User: What is the target, and where does the binder sit on it?

Advisor: It is a four-helix bundle protein from the candidate phyla of bacteria, possibly one domain of a larger chain. The site is mostly helical, mixing aromatic side chains with charged and polar ones.

User: Here is the target: MKIIKQNQATGYRRLAIYQKADQLAHGVYKIAKKLPREEMFGLSSQLKRAVLSVPTNIVEGYARHSDQAFKNFLAISYSSLVEVEYLLYFTYQENLVSQDDFKGIQPQIEELEKMLWQFISKIKKDIAQR

And here is the starting design, an 85-residue minibinder: SVEDFAEEFLEMVEKAERQNPESLERVLKRINAAMDSLLEEARRLRKSGDSEESRAKRRAIFEYFLALLEIRAEARKRLYEMEDR

Predicted starting complex, target first:
Amino acid sequence: MKIIKQNQATGYRRLAIYQKADQLAHGVYKIAKKLPREEMFGLSSQLKRAVLSVPTNIVEGYARHSDQAFKNFLAISYSSLVEVEYLLYFTYQENLVSQDDFKGIQPQIEELEKMLWQFISKIKKDIAQR
Amino acid sequence: SVEDFAEEFLEMVEKAERQNPESLERVLKRINAAMDSLLEEARRLRKSGDSEESRAKRRAIFEYFLALLEIRAEARKRLYEMEDR
Repeated sequence: MKIIKQNQATGYRRLAIYQKADQLAHGVYKIAKKLPREEMFGLSSQLKRAVLSVPTNIVEGYARHSDQAFKNFLAISYSSLVEVEYLLYFTYQENLVSQDDFKGIQPQIEELEKMLWQFISKIKKDIAQR
Repeated sequence: SVEDFAEEFLEMVEKAERQNPESLERVLKRINAAMDSLLEEARRLRKSGDSEESRAKRRAIFEYFLALLEIRAEARKRLYEMEDR
């Protein structure tokens, strides 16, 4: 059975890390839209860019058809997730986001962080077994 | 100093890693509690007003917070790797 054919079309949509990243991106986008208008080209823009980078790097890495390339793109996705977390903490410290929105999104970030590391670990093992 | 503060927590992470995953989870809970406390203090200062003194204090608090954020990220990576073995 060829893994490529099963996963190549839109197979990244079946990945749990993609599904959680996409869900997180939508949630954070809603938060970014609530930021004051003076932040349209500042914090709101930075937060939207960072969070969209999380799922897009998963998709791009998947499309490379190389375990090493995929692992490298997942590391970039992880770095973007760290940026999202930083920006959310900063906006929360400055009272720019509600407590409900801020606390509501934190579990999704932590879960995705763990899932990304677990997925990277699996790829490392697959590479080492070759 | 921020460096002394960070070193104390990093030492706790390293000691816990040498023991077992459960010890590292307990240190992570302590880090999260410290981060929450710092964040809550900064928010109280912001709600009380946005004076230059308040901003300076919030910046100082945030430096301690960022140090913990970095240590937590490292501790989580170590925990995930321990659980993967």

Advisor: The binder meets the site with its second and third helices. All structures and outcomes here are computed, not measured. Each mutant is built on the baseline, the best binder so far, and compared with it.

User: Does binding get better or worse with p.Tyr80Lys?

Advisor: Far worse, the prediction says. Tyr80, on the binder's third helix, packs against target Lys114 and Trp117, and the mutant cannot be placed confidently. Lysine probably lacks the broad face for that packing and brings a positive charge near Lys114.

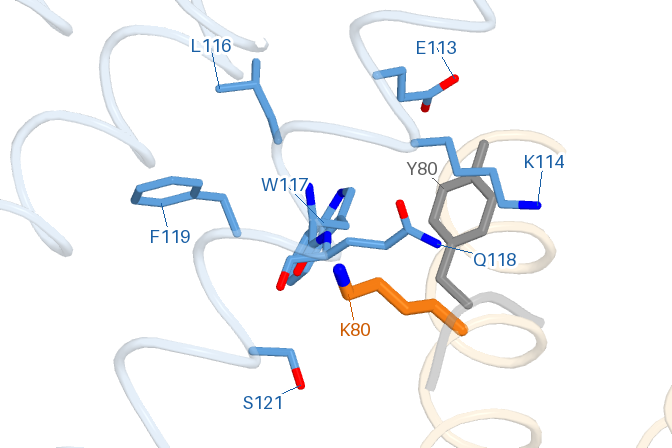
p.Tyr80Lys overlaid on the baseline pose near target Lys114 and Trp117, with the old side chain gray, the new one orange and target residues blue. Each close-up shows one of several predicted models, with close polar atoms joined by dashes; the text counts only contacts that most of the models share.

User: What does p.Tyr80His do to affinity?

Advisor: It sharply lowers predicted affinity, again leaving no reliable binding mode. Histidine keeps a ring, but a smaller, more polar one, which may cover too little of target Lys114 and Trp117.

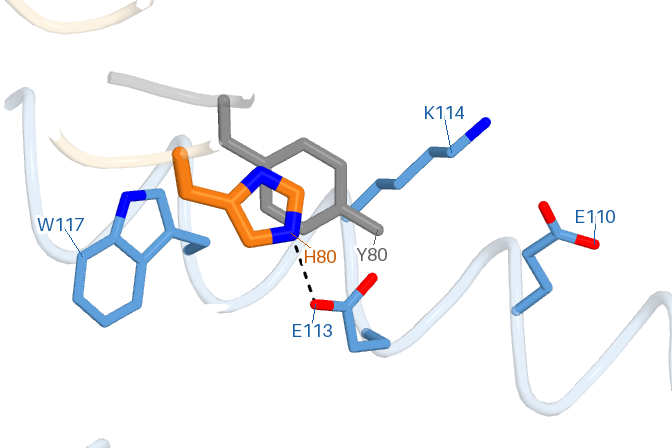
p.Tyr80His beside target Glu110, Glu113, Lys114 and Trp117.

User: Give me a call on p.Arg43Thr: keep, cut or indifferent?

Advisor: Cut; predicted binding is far worse. Arg43, on the binder's second helix, lies against target Tyr92 and Gln93 and hydrogen-bonds to Asn95 and the Tyr92 backbone. The mutant's placement is uncertain, perhaps because the starting design relies on bonds that threonine is too short to make.

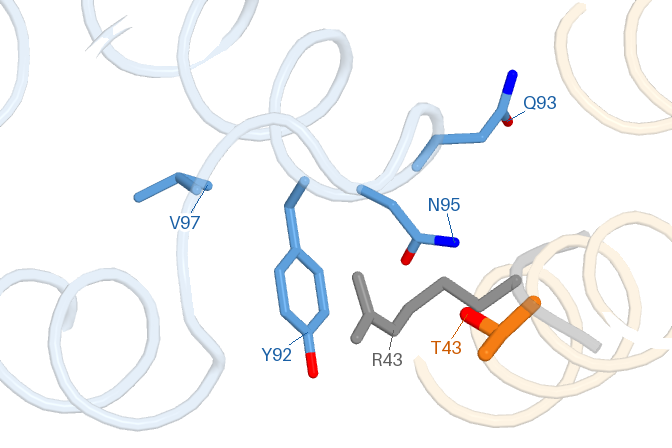
p.Arg43Thr overlaid on the baseline pose near target Tyr92, Gln93 and Asn95.

User: Would p.Phe65Met/p.Leu69Ala make the complex more or less stable?

Advisor: Much less stable, as modelled. Both third-helix residues rest on target Tyr89, and Leu69 also touches Glu85. No dependable pose remains. Losing a ring and shortening a leucine plausibly strips the hydrophobic cover from Tyr89, though neither substitution can be blamed individually.

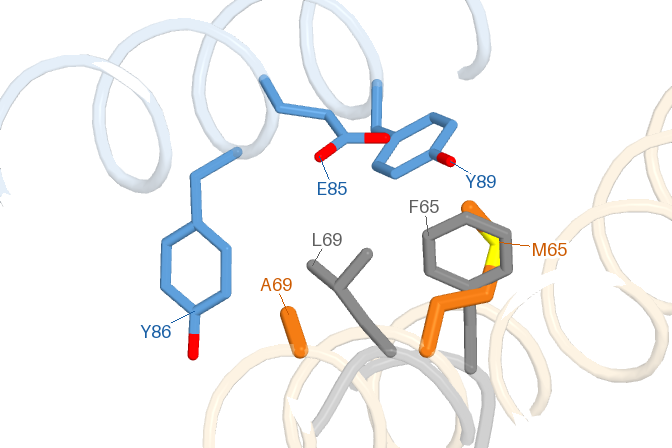
p.Phe65Met/p.Leu69Ala with target Glu85, Tyr86 and Tyr89.

User: Is binding better or worse with p.Arg43Phe/p.Phe62Trp?

Advisor: Far worse, most likely, and the predicted docking is unreliable. Phenylalanine cannot make the binder's Arg43 hydrogen bonds. Phe62, on the third helix, sits against target Tyr86, Tyr89, Phe90 and Gln93, and tryptophan enlarges that ring. This mutant cannot separate the two effects.

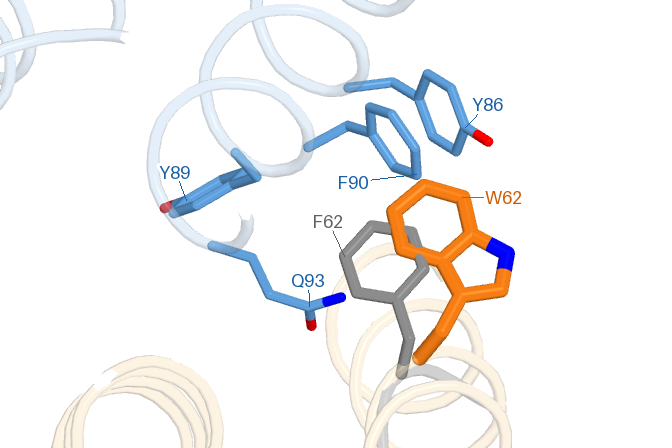
The p.Phe62Trp substitution overlaid on the baseline pose near target Tyr86, Tyr89, Phe90 and Gln93.

User: How does affinity respond to p.Arg43His?

Advisor: It is predicted to fall steeply, with no clear placement. Histidine can hydrogen-bond, but probably cannot span target Asn95 and the Tyr92 backbone as arginine does in this baseline.

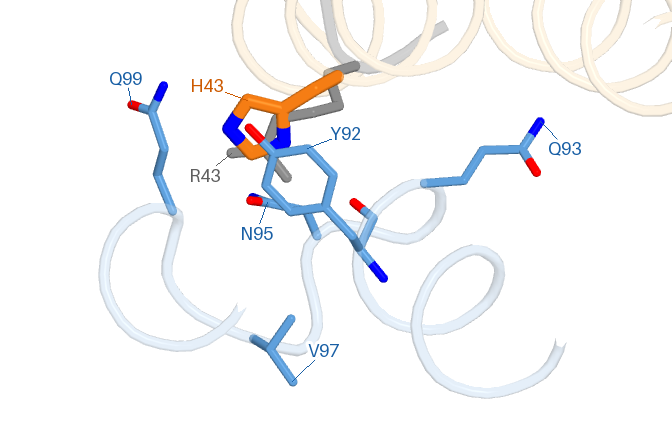
p.Arg43His near target Tyr92, Gln93 and Asn95.

User: Keep, cut or indifferent on p.Arg43Met?

Advisor: Cut; modelled binding is much worse and the pose doubtful. Methionine offers a long, flexible chain for target Tyr92 and Gln93 but no hydrogen-bond donor, which suggests that length alone is insufficient here.

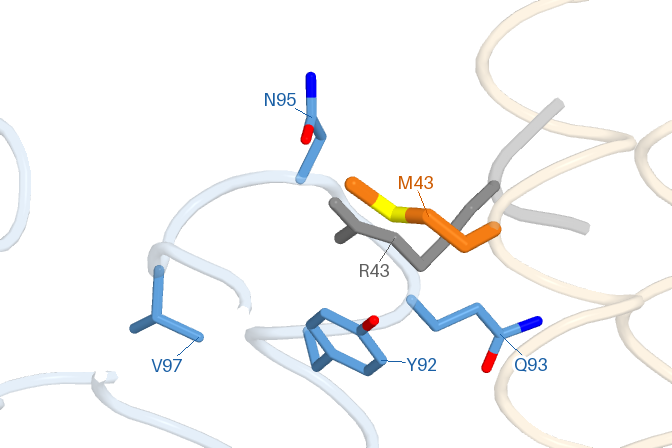
p.Arg43Met beside target Tyr92, Gln93 and Asn95.

User: With p.Arg72Gln, is the complex more or less stable?

Advisor: Far less stable, by prediction. The binder's Arg72, on the third helix, forms a salt bridge with target Glu85 and a hydrogen bond to Tyr89. Glutamine is shorter and uncharged, which may be why no convincing pose emerges.

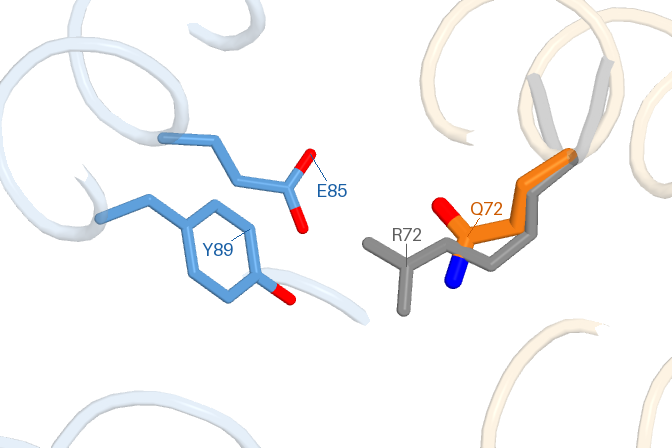
p.Arg72Gln overlaid on the baseline pose near target Glu85 and Tyr89.

User: Does p.Lys47Pro/p.Phe62Ile bind better or worse?

Advisor: Far worse, in the prediction, with no trustworthy docking. The binder's Lys47 rests on Asn95 in a target loop, and proline could distort the second helix there. Isoleucine removes the ring facing target Tyr86, Tyr89 and Phe90. Either or both could be responsible.

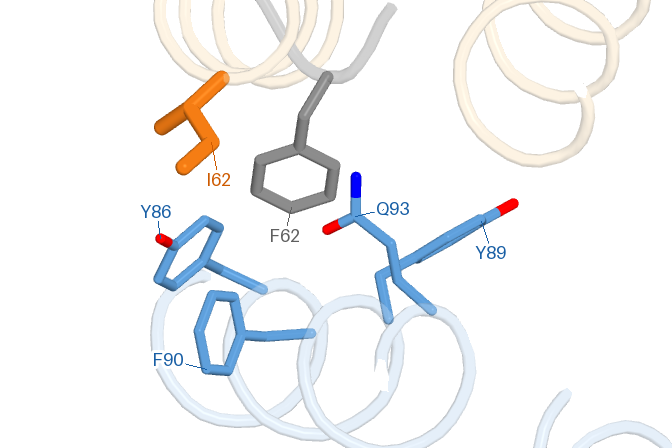
The p.Phe62Ile substitution with target Tyr86, Tyr89, Phe90 and Gln93.

User: What happens to affinity with p.Asp84Ala?

Advisor: Predicted affinity rises, and this becomes the baseline. Asp84, at the end of the binder's third helix, forms a salt bridge with target Lys125, while alanine makes no lasting contact. The contacts do not explain the gain, though alanine generally suits a helix better than aspartate.

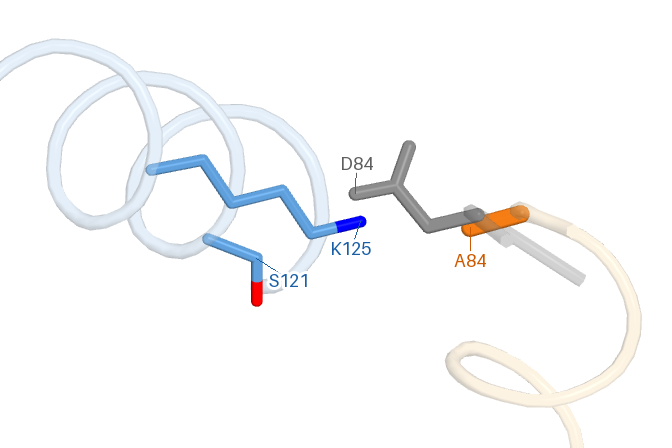
p.Asp84Ala near target Ser121 and Lys125.

User: What is your call on p.Phe62Trp?

Advisor: Keep; predicted binding improves greatly, so Trp62 joins Ala84 in the baseline. It meets the same target residues, Tyr86, Tyr89, Phe90 and Gln93, and its larger ring presumably fills that aromatic patch better. Elsewhere, binder Arg76 gains a salt bridge to target Glu85, binder Tyr80 hydrogen-bonds to Glu113 and binder Arg43 packs against Asn95, while binder Ala42 leaves Gln93.

This casts suspicion on Phe43 in the earlier pairing, although that mutant also lacked Ala84.

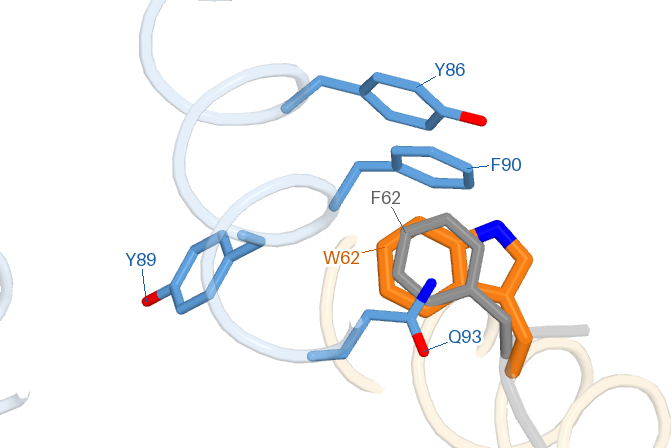
p.Phe62Trp among target Tyr86, Tyr89, Phe90 and Gln93.

User: Would p.Lys77Arg leave the complex more or less stable?

Advisor: About equally stable, as computed, so the baseline stands. The binder's Lys77, on the third helix, lies against target Tyr78 and Trp117; arginine keeps only Trp117. Binder Tyr80 also loses its Glu113 contacts and its backbone hydrogen bond with target Gln118, apparently at little net cost.

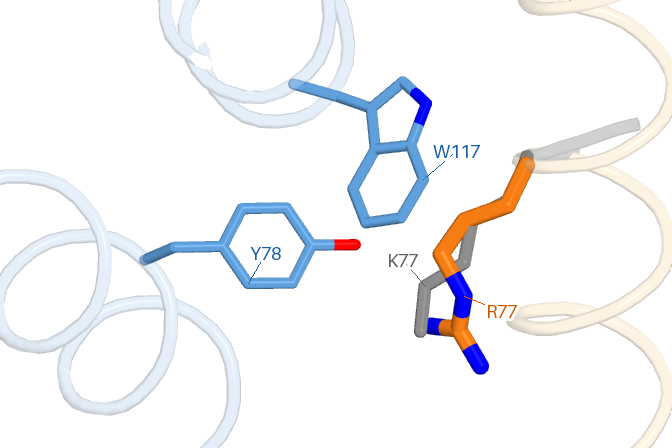
p.Lys77Arg beside target Tyr78 and Trp117.

User: Is binding better or worse with p.Arg43Val/p.Tyr80Trp?

Advisor: Better, by prediction, and both enter the baseline. Val43 touches only target Tyr92, giving up arginine's hydrogen bonds and its contacts with Gln93 and Asn95. Trp80 loses tyrosine's hydrogen bond to target Glu113 but still packs on Glu113, Lys114, Trp117 and Gln118. Binder Leu39 now reaches target Phe102, and binder Glu40 meets Tyr92.

Neither substitution can take the credit alone. Arg43 is dispensable in this setting, perhaps because the two tryptophans now hold the binder in place.

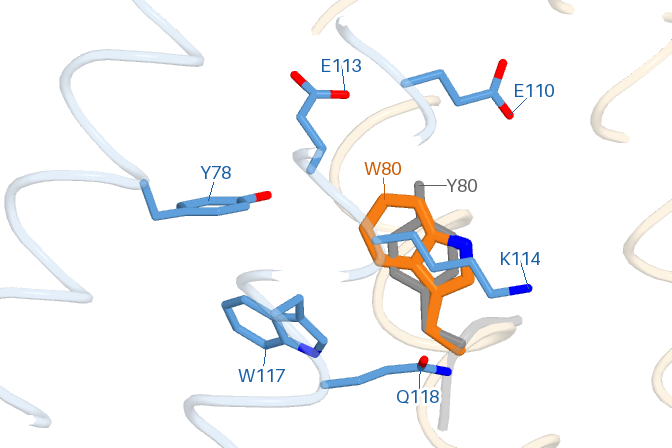
The p.Tyr80Trp substitution near target Glu113, Lys114, Trp117 and Gln118.

User: What does p.Arg76Asn/p.Lys77Trp do to affinity?

Advisor: It lowers predicted affinity greatly. The binder's Arg76, on the third helix, forms salt bridges with target Glu85, Glu110 and Glu113, whereas asparagine makes no lasting contact. Trp77 keeps the packing on target Tyr78 and Trp117 and adds a hydrogen bond to Tyr78. Hydrogen bonds from binder Trp80 and Glu81 to the target disappear too. The lost positive charge is the likelier cause, but it is not isolated.

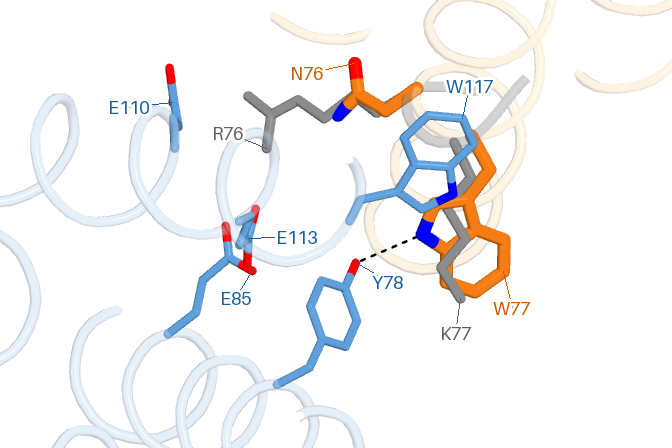
p.Arg76Asn/p.Lys77Trp with target Tyr78, Glu85, Glu110, Glu113 and Trp117.

User: Keep, cut or indifferent on p.Glu40Asp?

Advisor: Indifferent; predicted binding is flat, and Glu40 stays. On the binder's second helix, it packs against and hydrogen-bonds to target Tyr92. The shorter aspartate only grazes that residue, so the contact seems to contribute little.

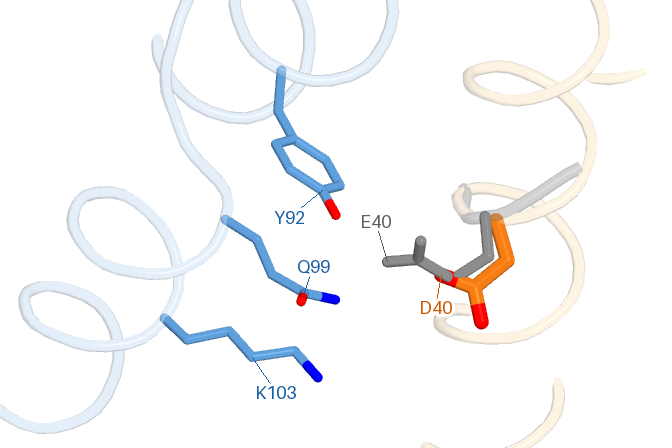
p.Glu40Asp near target Tyr92, Gln99 and Lys103.

User: Would the complex be more or less stable with p.Lys77Glu?

Advisor: About as stable, in the prediction, so Lys77 remains. Glutamate keeps target Trp117 but loses Tyr78, and hydrogen bonds from binder Trp80 to target Gln118 and binder Glu81 to target Trp117 vanish. With lysine, arginine and glutamate performing alike, charge appears unimportant here. Those same bonds vanished with p.Arg76Asn/p.Lys77Trp, so they are unlikely to explain that drop.

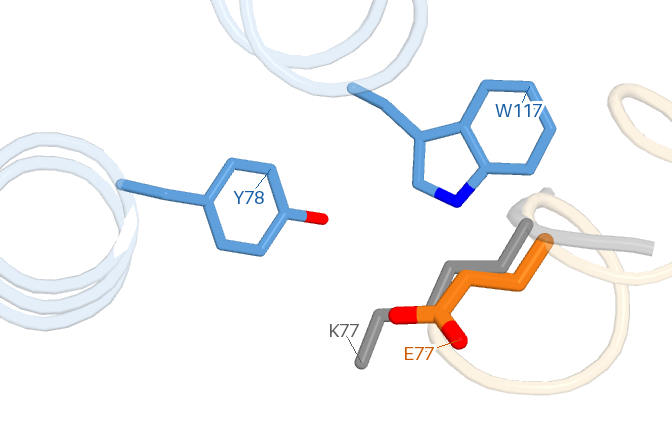
p.Lys77Glu beside target Tyr78 and Trp117.

User: Does binding get better or worse with p.Val43Tyr?

Advisor: Most likely neither, by prediction, and Val43 stays. Tyrosine reaches beyond target Tyr92 to Asn95 and Gln99, with a backbone hydrogen bond to Asn95. Binder Glu40 gains a hydrogen bond to target Gln99, and binder Lys47 trades its Asn95 packing for a backbone hydrogen bond. Extra contacts at this edge seem to add little to this baseline.

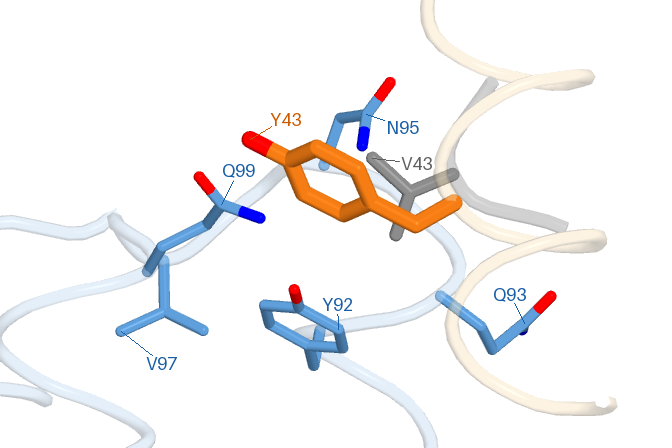
p.Val43Tyr near target Tyr92, Asn95 and Gln99.

User: How does p.Arg72Asn/p.Arg76Asn affect affinity?

Advisor: Predicted affinity falls sharply, and the binder has no reliable placement. Short, neutral asparagines cannot replace the salt bridges to target Glu85, Glu110 and Glu113, and probably miss Tyr89 too. This fits the earlier losses at both positions and suggests that the acidic patch needs a positive partner.

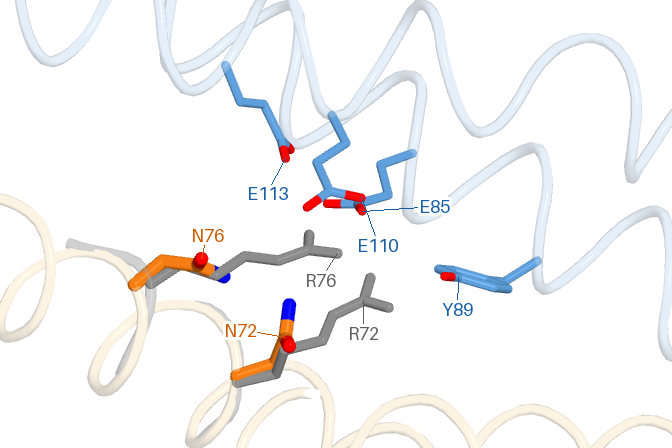
p.Arg72Asn/p.Arg76Asn overlaid on the baseline pose near target Glu85, Tyr89, Glu110 and Glu113.

User: What is your call on p.Lys47Met?

Advisor: Indifferent; modelled binding holds steady, and the baseline is unchanged. Lysine rests on target Asn95, which methionine hardly reaches. That contact looks expendable, so losing it probably does not account for the p.Lys47Pro/p.Phe62Ile result.

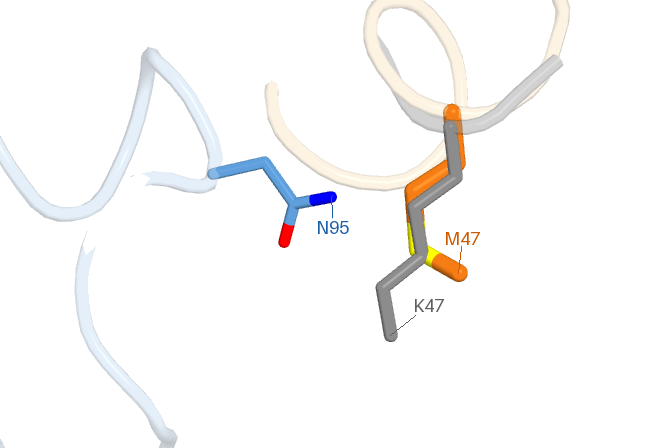
p.Lys47Met beside target Asn95.

User: Which design is best overall?

Advisor: The one carrying p.Arg43Val/p.Phe62Trp/p.Tyr80Trp/p.Asp84Ala. It has a confidently modelled interface and is predicted to bind far better than the start, though real binding is unknown.

Its sequence is: SVEDFAEEFLEMVEKAERQNPESLERVLKRINAAMDSLLEEAVRLRKSGDSEESRAKRRAIWEYFLALLEIRAEARKRLWEMEAR

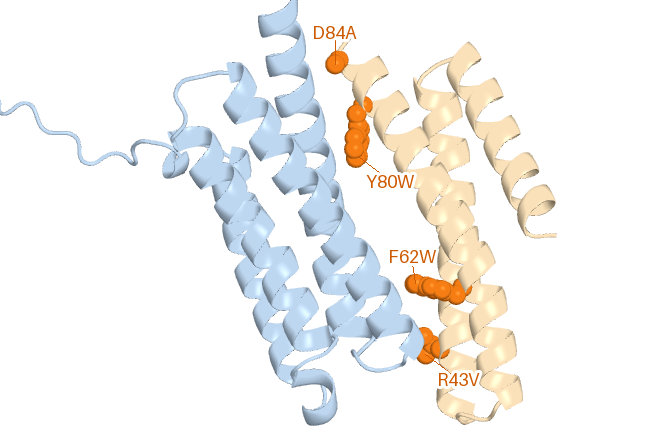
The whole final complex, with the target pale blue, the binder pale orange and side chains that differ from the start as orange spheres.

User: What does this target want from a binder?

Advisor: The predictions favor large aromatic residues on either side of a pair of arginines along the binder's third helix. Tryptophan at 62, against target Tyr86, Tyr89 and Phe90, is the clearest gain. Position 80 suits tyrosine or tryptophan against target Lys114 and Trp117. Between them, Phe65 and Leu69, tested only together, cover target Tyr89, while Arg72 and Arg76 answer the target's glutamates. The evidence is direct for Arg72 and comes only from paired substitutions for Arg76.

Binder positions 40, 47 and 77 tolerate the single substitutions tried, and alanine is favored over aspartate at 84. Position 43 depends on context: replacing arginine fares badly in the starting design, but valine and tyrosine both serve once the tryptophans and Ala84 are present. Binder Arg46 and Arg58 pair with target Glu94, and Glu83 with target Lys114, but these remain untested.

The predictions argue against lysine or histidine at 80, against neutralizing the arginine pair and against thinning the hydrophobic cover over target Tyr89. Proline at 47 with isoleucine at 62 is also a combination to avoid.